Side-chain requirements for a nanobody against a ribonuclease P protein

A surface that mixes positive charge with exposed nonpolar groups poses a chemical problem: a binder must pair with the charges and cover the hydrocarbon without stripping too much water from its own polar groups. The target here, the protein component of ribonuclease P from Acidiferrobacter, presented such a site, with lysines and arginines set among aromatic and aliphatic side chains on its strands and helices.

Target sequence: MARGTQGFPRHVRLTDPERYQEIFKTGKKVRHPFMGIMALASDLEHPRLGLAVSRKVSRKAVIRNKIKRRIREYFRREQARLRPLDFVVVAYPDAVRADPKAFTEALGSLSHKICRLCAKP

Starting nanobody (VHH): QWQLVESGGGLVQAGGSLRLSCTASGFSISNNWNGWYRQTAGNEREWVAFIFDEDVTMYADSVKGRFTISRDNAKNTVYLQMNSLKPEDTAVYYCATWDDDADETTEYWGQGTPVTVSS

Co-folded model of the target and the binder:
């Protein structure tokens, strides 16, 4: 399998407001001190990612963009292993001070948990 | 035992404001996600707003800029401030709380408070 799918192209981004409605209505929800994840199965054969890193997390855009980049990089690396869910990741203020390795481990832990929850009948 | 009780609904003219309250008993809202939903007759519930850990918030596009979710942990209460109300905002409003403990997400729902916005 080629690594040519490591980018973050438009088709893996979750942008549809009506889909957010469905995810927030019926999706599975998991949380950690650094972030929360919501997810819902889709008809697609690949995962999609929506991000929320608000100004309450940091007023500094450079910091918010670093957090977004960490989440996107995790998603890009792991998308072949993730279930074809629509994921929404919401960052919290404690993410600002998080060690990058601890942040990535938290993402991994939550992604594993929510994939398991969404696999249940 | 747990309970969520909504209040503050009523009849208001278009352009007006209402503040909904949702008070929890039997558990703490400060450690959980809290949200507001609404439902019109014959339709499925629609998500309106969330308040997450550390008071991070998200809003449905239809209410963004007009509605504000907040909470007061000391009163164990979640609020929805609704401004610039439109007839389309007419619905029964429900608050909900999610507790993610272990491998389960537990949902708690209130019984709803009706809001009517007259033209």
């Amino acid at each position: 399998m080629a690594r040519g799918t490591q980018g973050f192209p438009r088709h893996v981004r979750l942008t549809d407001p009506e889909r957010y409605q469905e995810i927030f209505k019926t999706g599975k929800k998991v949380r950690h001190p650094f972030m929360g994840i919501m997810a819902l199965a889709s008809d697609l054969e690949h995962p999609r990612l929506g991000l929320a890193v608000s100004r309450k997390v940091s007023r500094k855009a450079v910091i918010r963009n670093k957090i977004k980049r960490r989440i996107r990089e995790y998603f890009r690396r792991e998308q072949a292993r993730l279930r074809p869910l629509d994921f929404v990741v919401v960052a919290y203020p404690d993410a600002v001070r998080a060690d990058p390795k601890a942040f990535t481990e938290a993402l991994g832990s939550l992604s594993h948990k929510i994939c398991r929850l969404c696999a249940k009948p | 035992q747990w309970q969520l009780v909504e209040s503050g609904g009523g009849l208001v003219q278009a352009g007006g404001s209402l503040r909904l309250s949702c008070t929890a008993s039997g558990f703490s809202i400060s450690n959980n996600w809290n949200g507001w939903y609404r439902q019109t007759a014959g339709n499925e519930r629609e998500w309106v707003a969330f308040i997450f850990d550390e008071d991070v918030t998200m809003y449905a596009d239809s209410v963004k800029g007009r509605f504000t979710i907040s909470r007061d942990n000391a009163k164990n209460t979640v609020y929805l401030q609704m401004n610039s109300l439109k007839p389309e905002d007419t619905a029964v409003y429900y608050c909900a709380t999610w507790d993610d403990d272990a491998d389960e997400t537990t949902e708690y729902w209130g019984q709803g408070t009706p809001v009517t916005v007259s033209s």

All structures and outcomes were computed predictions of the interface, and none was measured in a laboratory. Residues are numbered sequentially along each chain, without an antibody numbering scheme. At each step, a script made one or more replacements in the baseline, meaning the best design up to that point. The starting nanobody met the target through its framework and its complementarity-determining loops, CDR1, CDR2 and CDR3.

1. D53I, in CDR2, was predicted to be strongly beneficial. Aspartate had formed a salt bridge with target Arg31 and rested on target Tyr92, whereas isoleucine packed against both. Nearby, binder Glu54 gained packing and a backbone hydrogen bond from target Asp94, and binder Val56 reached target Lys56. Nonpolar cover was apparently worth more here than the ion pair, and the variant became the baseline.

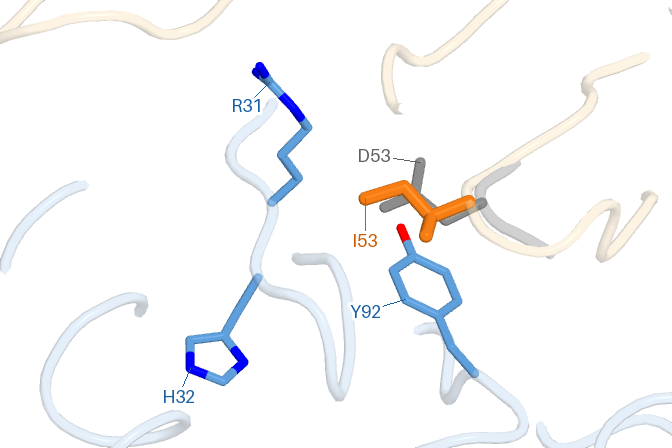
D53I with target Arg31, His32 and Tyr92, showing the old side chain in gray, the new one in orange and the target's residues in blue. Only one of the repeated predictions is pictured each time, with dashes for its possible hydrogen bonds; only those that persist from model to model count as bonds in the text.

2. N32D+I53F, in CDR1 and CDR2, gave much lower predicted affinity and was discarded. Binder position 32 exchanged a hydrogen bond to target Arg31 for a salt bridge. Phenylalanine kept target Tyr92 but met Pro33 in place of Arg31, while binder Asp99 lost its salt bridge to that arginine. Either replacement could have been responsible.

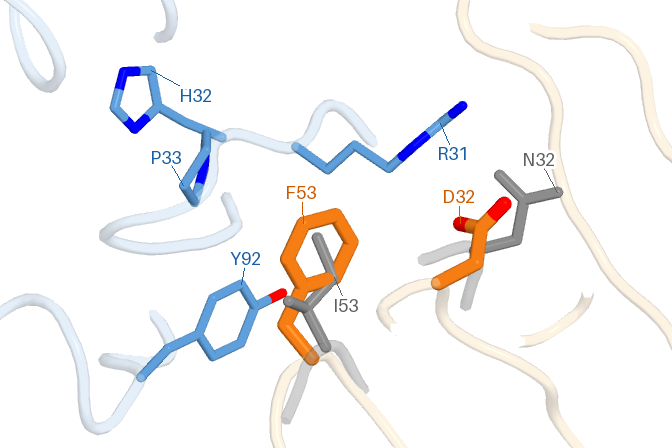
N32D+I53F beside target Arg31, His32, Pro33 and Tyr92.

3. With M58Y, in CDR2, the nanobody was predicted to bind far more weakly. Tyrosine lay against target Phe24 and Ala52, as methionine had, but binder Glu54 lost target Asp94 and binder Asp100 lost a backbone hydrogen bond to target Lys113. The rigid ring may have shifted the binder where flexible methionine could adapt.

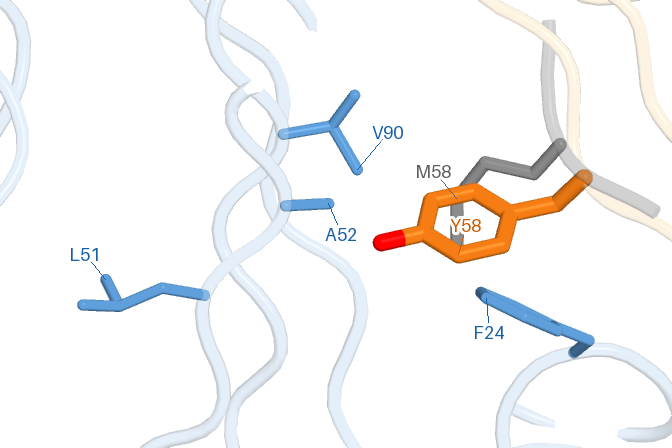
M58Y among target Phe24, Leu51, Ala52 and Val90.

4. D100Q, in CDR3, was predicted to be deleterious. Glutamine preserved the contact with target Val30 and the hydrogen bond to the backbone of target Arg31, but lacked aspartate's salt bridges to target Arg31 and Lys113. A neutral amide seemed a poor substitute for a carboxylate between these basic side chains.

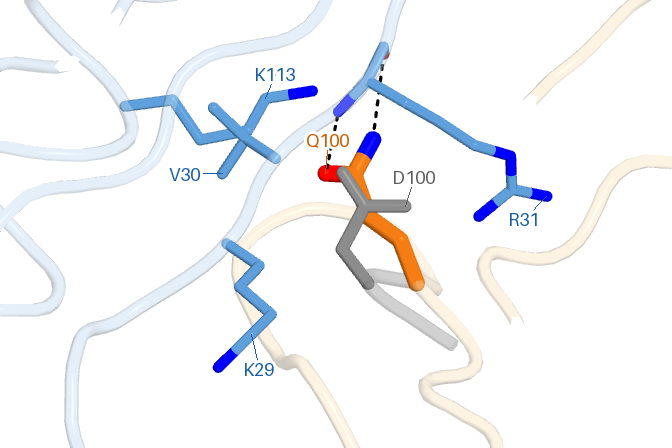
D100Q with target Lys29, Val30, Arg31 and Lys113.

5. D100Y, at the same position, lowered predicted affinity sharply. Tyrosine retained only packing against target Arg31, giving up the salt bridges and hydrogen bonds, and binder Phe50 also parted from target Lys29. Added bulk probably compounded the loss of charge, and Asp100 stayed.

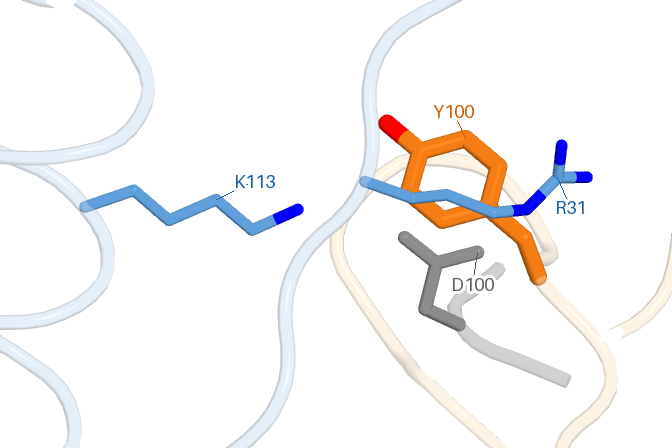
D100Y near target Arg31 and Lys113, with the old binder laid onto the new pose.

6. W98D, in CDR3, was predicted to be highly deleterious. Tryptophan had lain against target Lys29, and the variant could not be placed reliably on the target. Although aspartate could in principle pair with lysine, a broad surface against the lysine's hydrocarbon chain appeared to matter more.

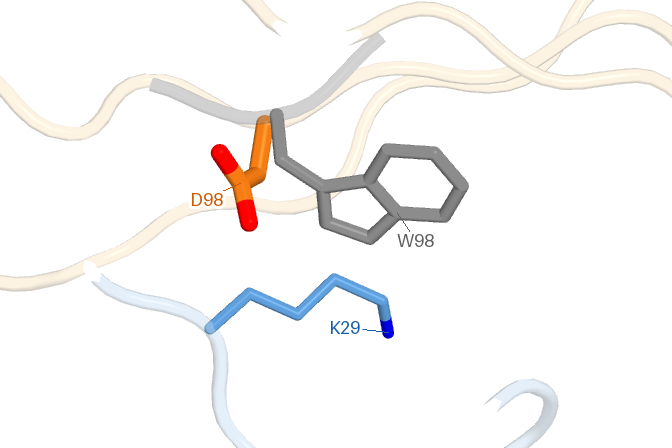
W98D beside target Lys29, with the variant laid onto the baseline's pose.

7. Predicted affinity was lower after D55S, in CDR2. Both residues only grazed target Lys56, yet binder Val56 lost its contact with that lysine and binder Glu54 disengaged from target Asp94. The aspartate may have helped through longer-range attraction or by shaping the loop.

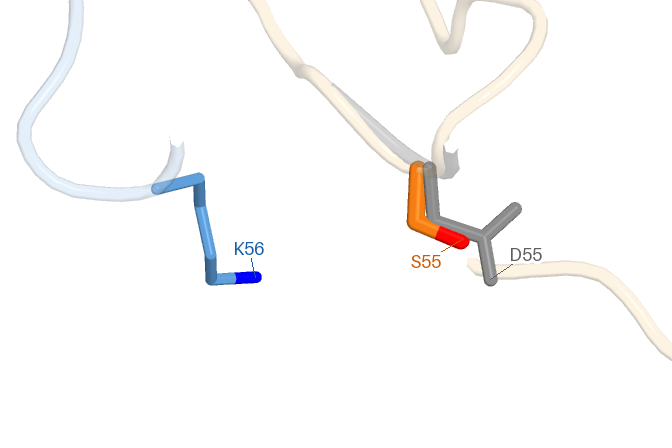
D55S next to target Lys56.

8. F52R+T105S, in CDR2 and CDR3, was predicted to weaken binding greatly. Phenylalanine had covered target Met38, Val90 and Tyr92, and threonine had hydrogen-bonded to the backbone of target Lys29. No dependable arrangement emerged for the variant. A positive charge on a nonpolar patch of a basic protein was a plausible cause, although the replacements were not tested separately.

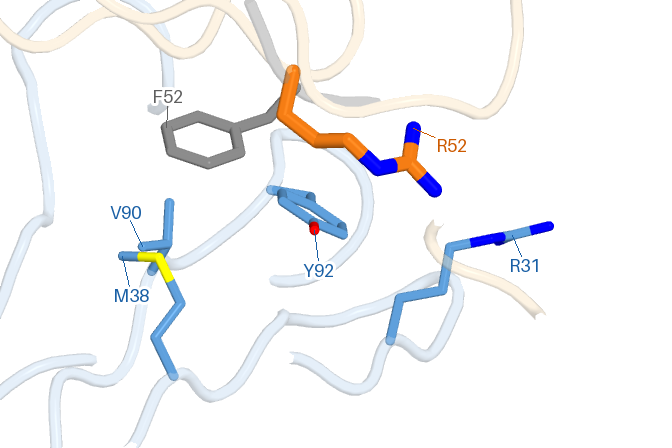
F52R with target Arg31, Met38, Val90 and Tyr92.

9. W33A, in CDR1, brought a large fall in predicted affinity. The indole had spanned target Lys29, Arg31, Gly36 and Met38 and formed a hydrogen bond with target Tyr92. With alanine, the binding mode became uncertain, presumably because a methyl group could fill little of that space.

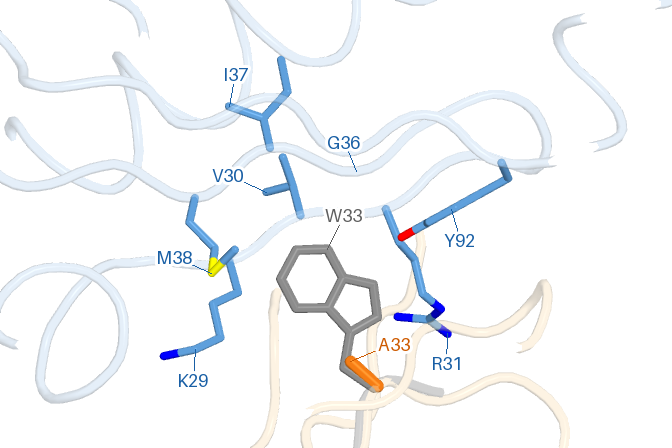
W33A laid onto the baseline's pose, among target residues including Lys29, Arg31, Met38 and Tyr92.

10. The CDR2 variant F50D was predicted to bind much more weakly. Phenylalanine had nestled against target Phe24, Lys29 and Met38, and without it the complex was poorly defined. Aspartate probably removed that packing while introducing a charge that was costly to bury.

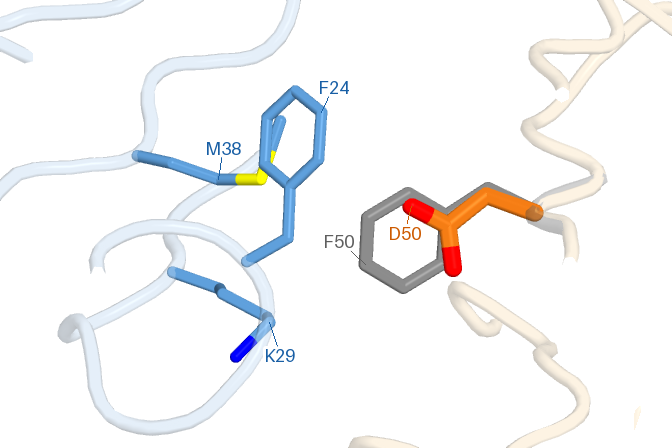
F50D laid onto the baseline's pose, with target Phe24, Lys29 and Met38.

11. E54D, in CDR2, reduced predicted affinity. The shorter acid still touched target Pro93 and remained near the like charge of target Asp94, but no longer packed on that residue or bonded to its backbone. Binder Val56 also lost target Lys56. The replacement seemed to keep the repulsion while shedding the contacts that offset it.

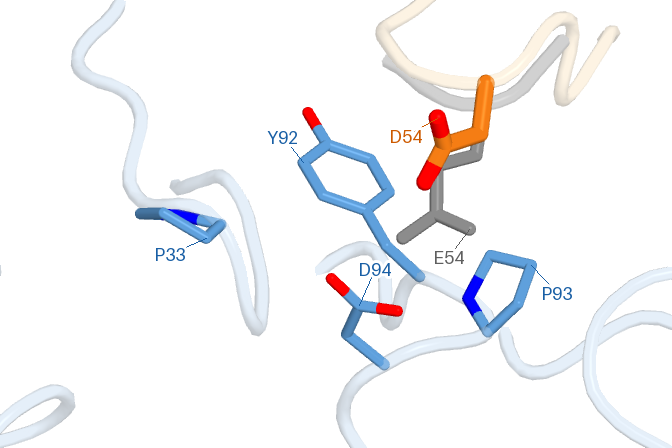
E54D beside target Pro33, Tyr92, Pro93 and Asp94.

12. E54N+A102D, in CDR2 and CDR3, was predicted to be strongly deleterious. In the baseline, the glutamate had contacted target Pro93 and Asp94, and the alanine's backbone had bonded to target Lys113. The variant's placement was too uncertain to explain the loss or to assign it to either replacement.

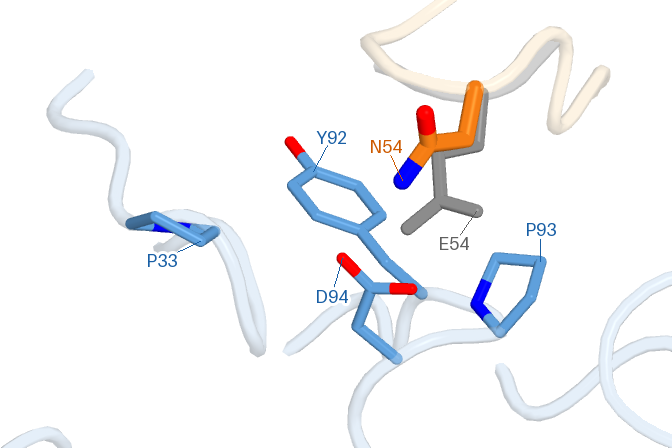
E54N with target Pro33, Tyr92, Pro93 and Asp94.

13. W98Y, in CDR3, was predicted to be neutral and was not carried forward. Tyrosine maintained the packing against target Lys29, although binder Glu54 lost target Asp94 and binder Ala102 lost its bond to target Lys113. Set beside W98D, this suggested that the position needed an aromatic face, which either ring could supply.

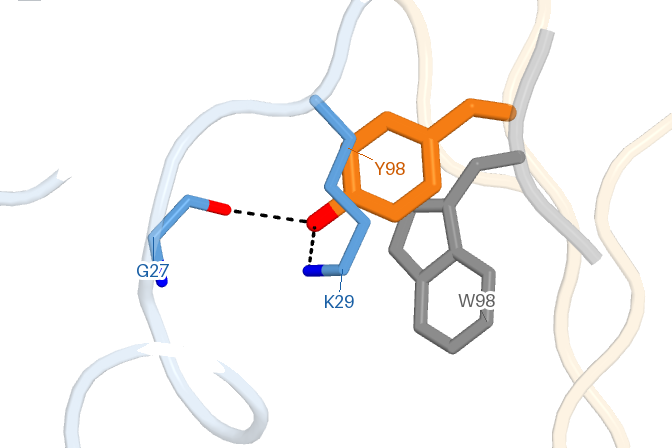
W98Y near target Gly27 and Lys29.

14. Predicted affinity dropped steeply with V56Q, in CDR2. Valine had fitted against target Lys56, Tyr92 and Pro93, whereas the glutamine variant yielded no trustworthy complex. A longer, polar side chain was probably ill suited to this largely nonpolar niche.

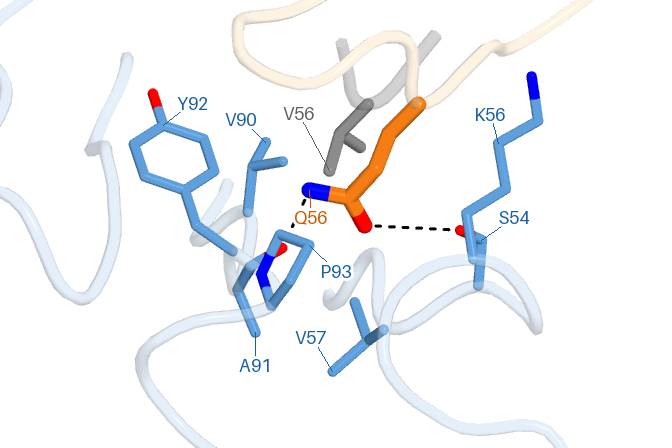
V56Q among target residues including Lys56, Val57, Tyr92 and Pro93.

15. With D99W, in CDR3, the nanobody was predicted to bind more tightly, and this became the baseline. A salt bridge to target Arg31 gave way to a glancing contact. Binder Asp100 moved its backbone hydrogen bond from target Lys113 to Arg31 and its packing in the opposite direction, while binder Thr105 lost its bond to target Lys29. These exchanges did not clearly explain the gain, though less crowding of negative charge in the loop may have contributed.

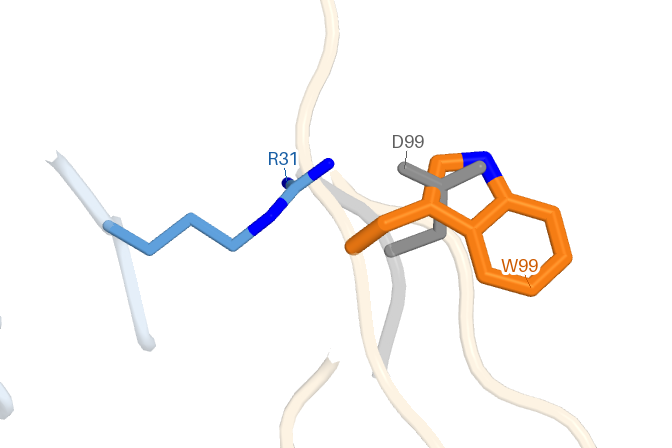
D99W beside target Arg31.

16. I53D, which restored the starting CDR2 residue, was predicted to be severely deleterious. Isoleucine had packed against target Arg31 and Tyr92, and the revertant had no well-defined position on the target. This agreed with step 1 and indicated that the preference for isoleucine persisted alongside binder Trp99.

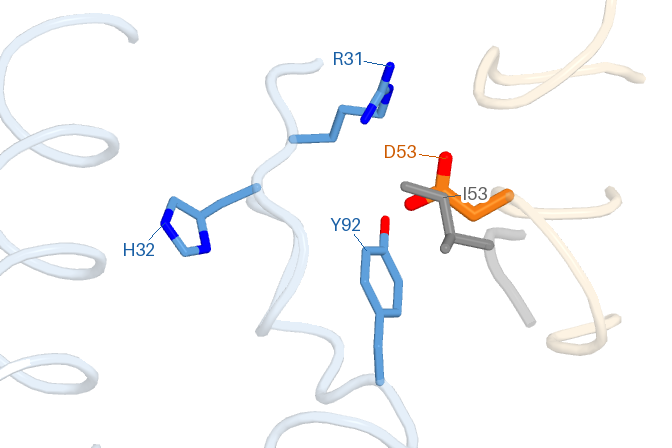
I53D with target Arg31, His32 and Tyr92.

17. D101T, in CDR3, left predicted affinity essentially unchanged, and the baseline stood. Either residue bonded to target Lys113 through its own backbone, which may explain the tolerance. Nearby, binder Ala102 switched its backbone hydrogen bond from target Lys113 to Arg116, and binder Asp103 lost its salt bridge to that arginine.

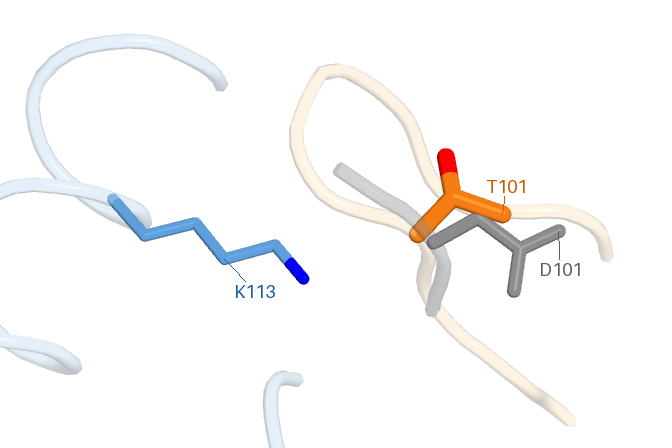
D101T next to target Lys113.

18. E54G+T105W, in CDR2 and CDR3, gave higher predicted affinity and was adopted. Glycine only brushed target Lys56 and Pro93, but removed an acid from beside target Asp94. Where threonine had scarcely reached the target, tryptophan packed against its Lys28 and Leu117 and hydrogen-bonded to the backbone of its Lys29. Relief of repulsion, added packing or both could have produced the gain.

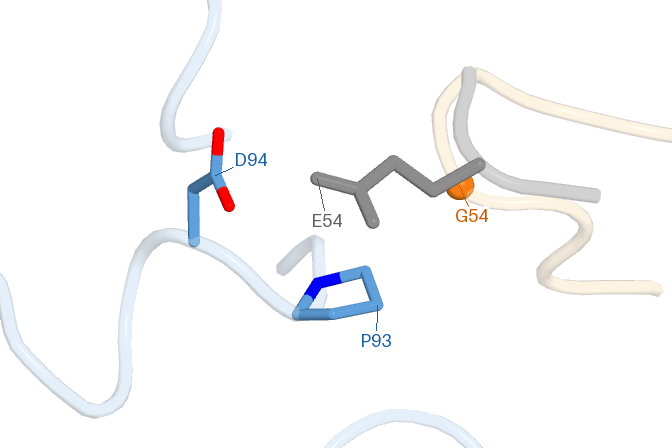
E54G beside target Pro93 and Asp94.

The best design overall carried D53I+E54G+D99W+T105W. It was predicted to bind far more tightly than the starting nanobody, and its interface was modelled with confidence.

Final sequence: QWQLVESGGGLVQAGGSLRLSCTASGFSISNNWNGWYRQTAGNEREWVAFIFIGDVTMYADSVKGRFTISRDNAKNTVYLQMNSLKPEDTAVYYCATWWDDADEWTEYWGQGTPVTVSS

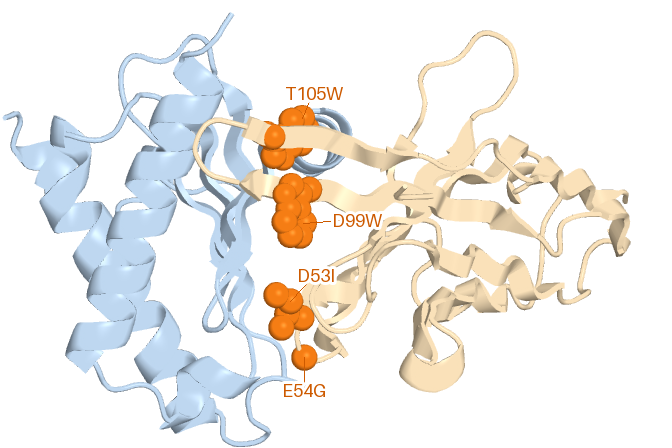
The whole final complex, with the target in pale blue, the binder in pale orange and the side chains that differ from the start as orange spheres.

Taken together, the predictions favored a largely aromatic and aliphatic binding surface, despite the target's positive charge. Binder Trp33, Phe50 and Phe52 covered the region around target Met38, although Phe52 was only replaced as part of a pair. Branched nonpolar side chains suited binder positions 53 and 56, beside target Tyr92, and methionine was preferred to tyrosine at 58. Binder position 98 accepted either tryptophan or tyrosine against target Lys29, and Trp99 ultimately packed against target Arg31. The binder's framework residues Tyr37, Glu44 and Trp47 engaged the target helix bearing Gln21, Phe24 and Lys25, but were never varied.

Negative charge was favored selectively, most clearly at binder Asp100, which bridged target Arg31 and Lys113. Aspartate was also preferred to serine at binder position 55, but was dispensable at 99 and 101, while Gly54 and Trp105 were supported only in combination. The predictions argued against acids at binder positions 50, 53 and 98, glutamine at 56, a shorter acid at 54, truncation of Trp33 and removal of the charge on Asp100.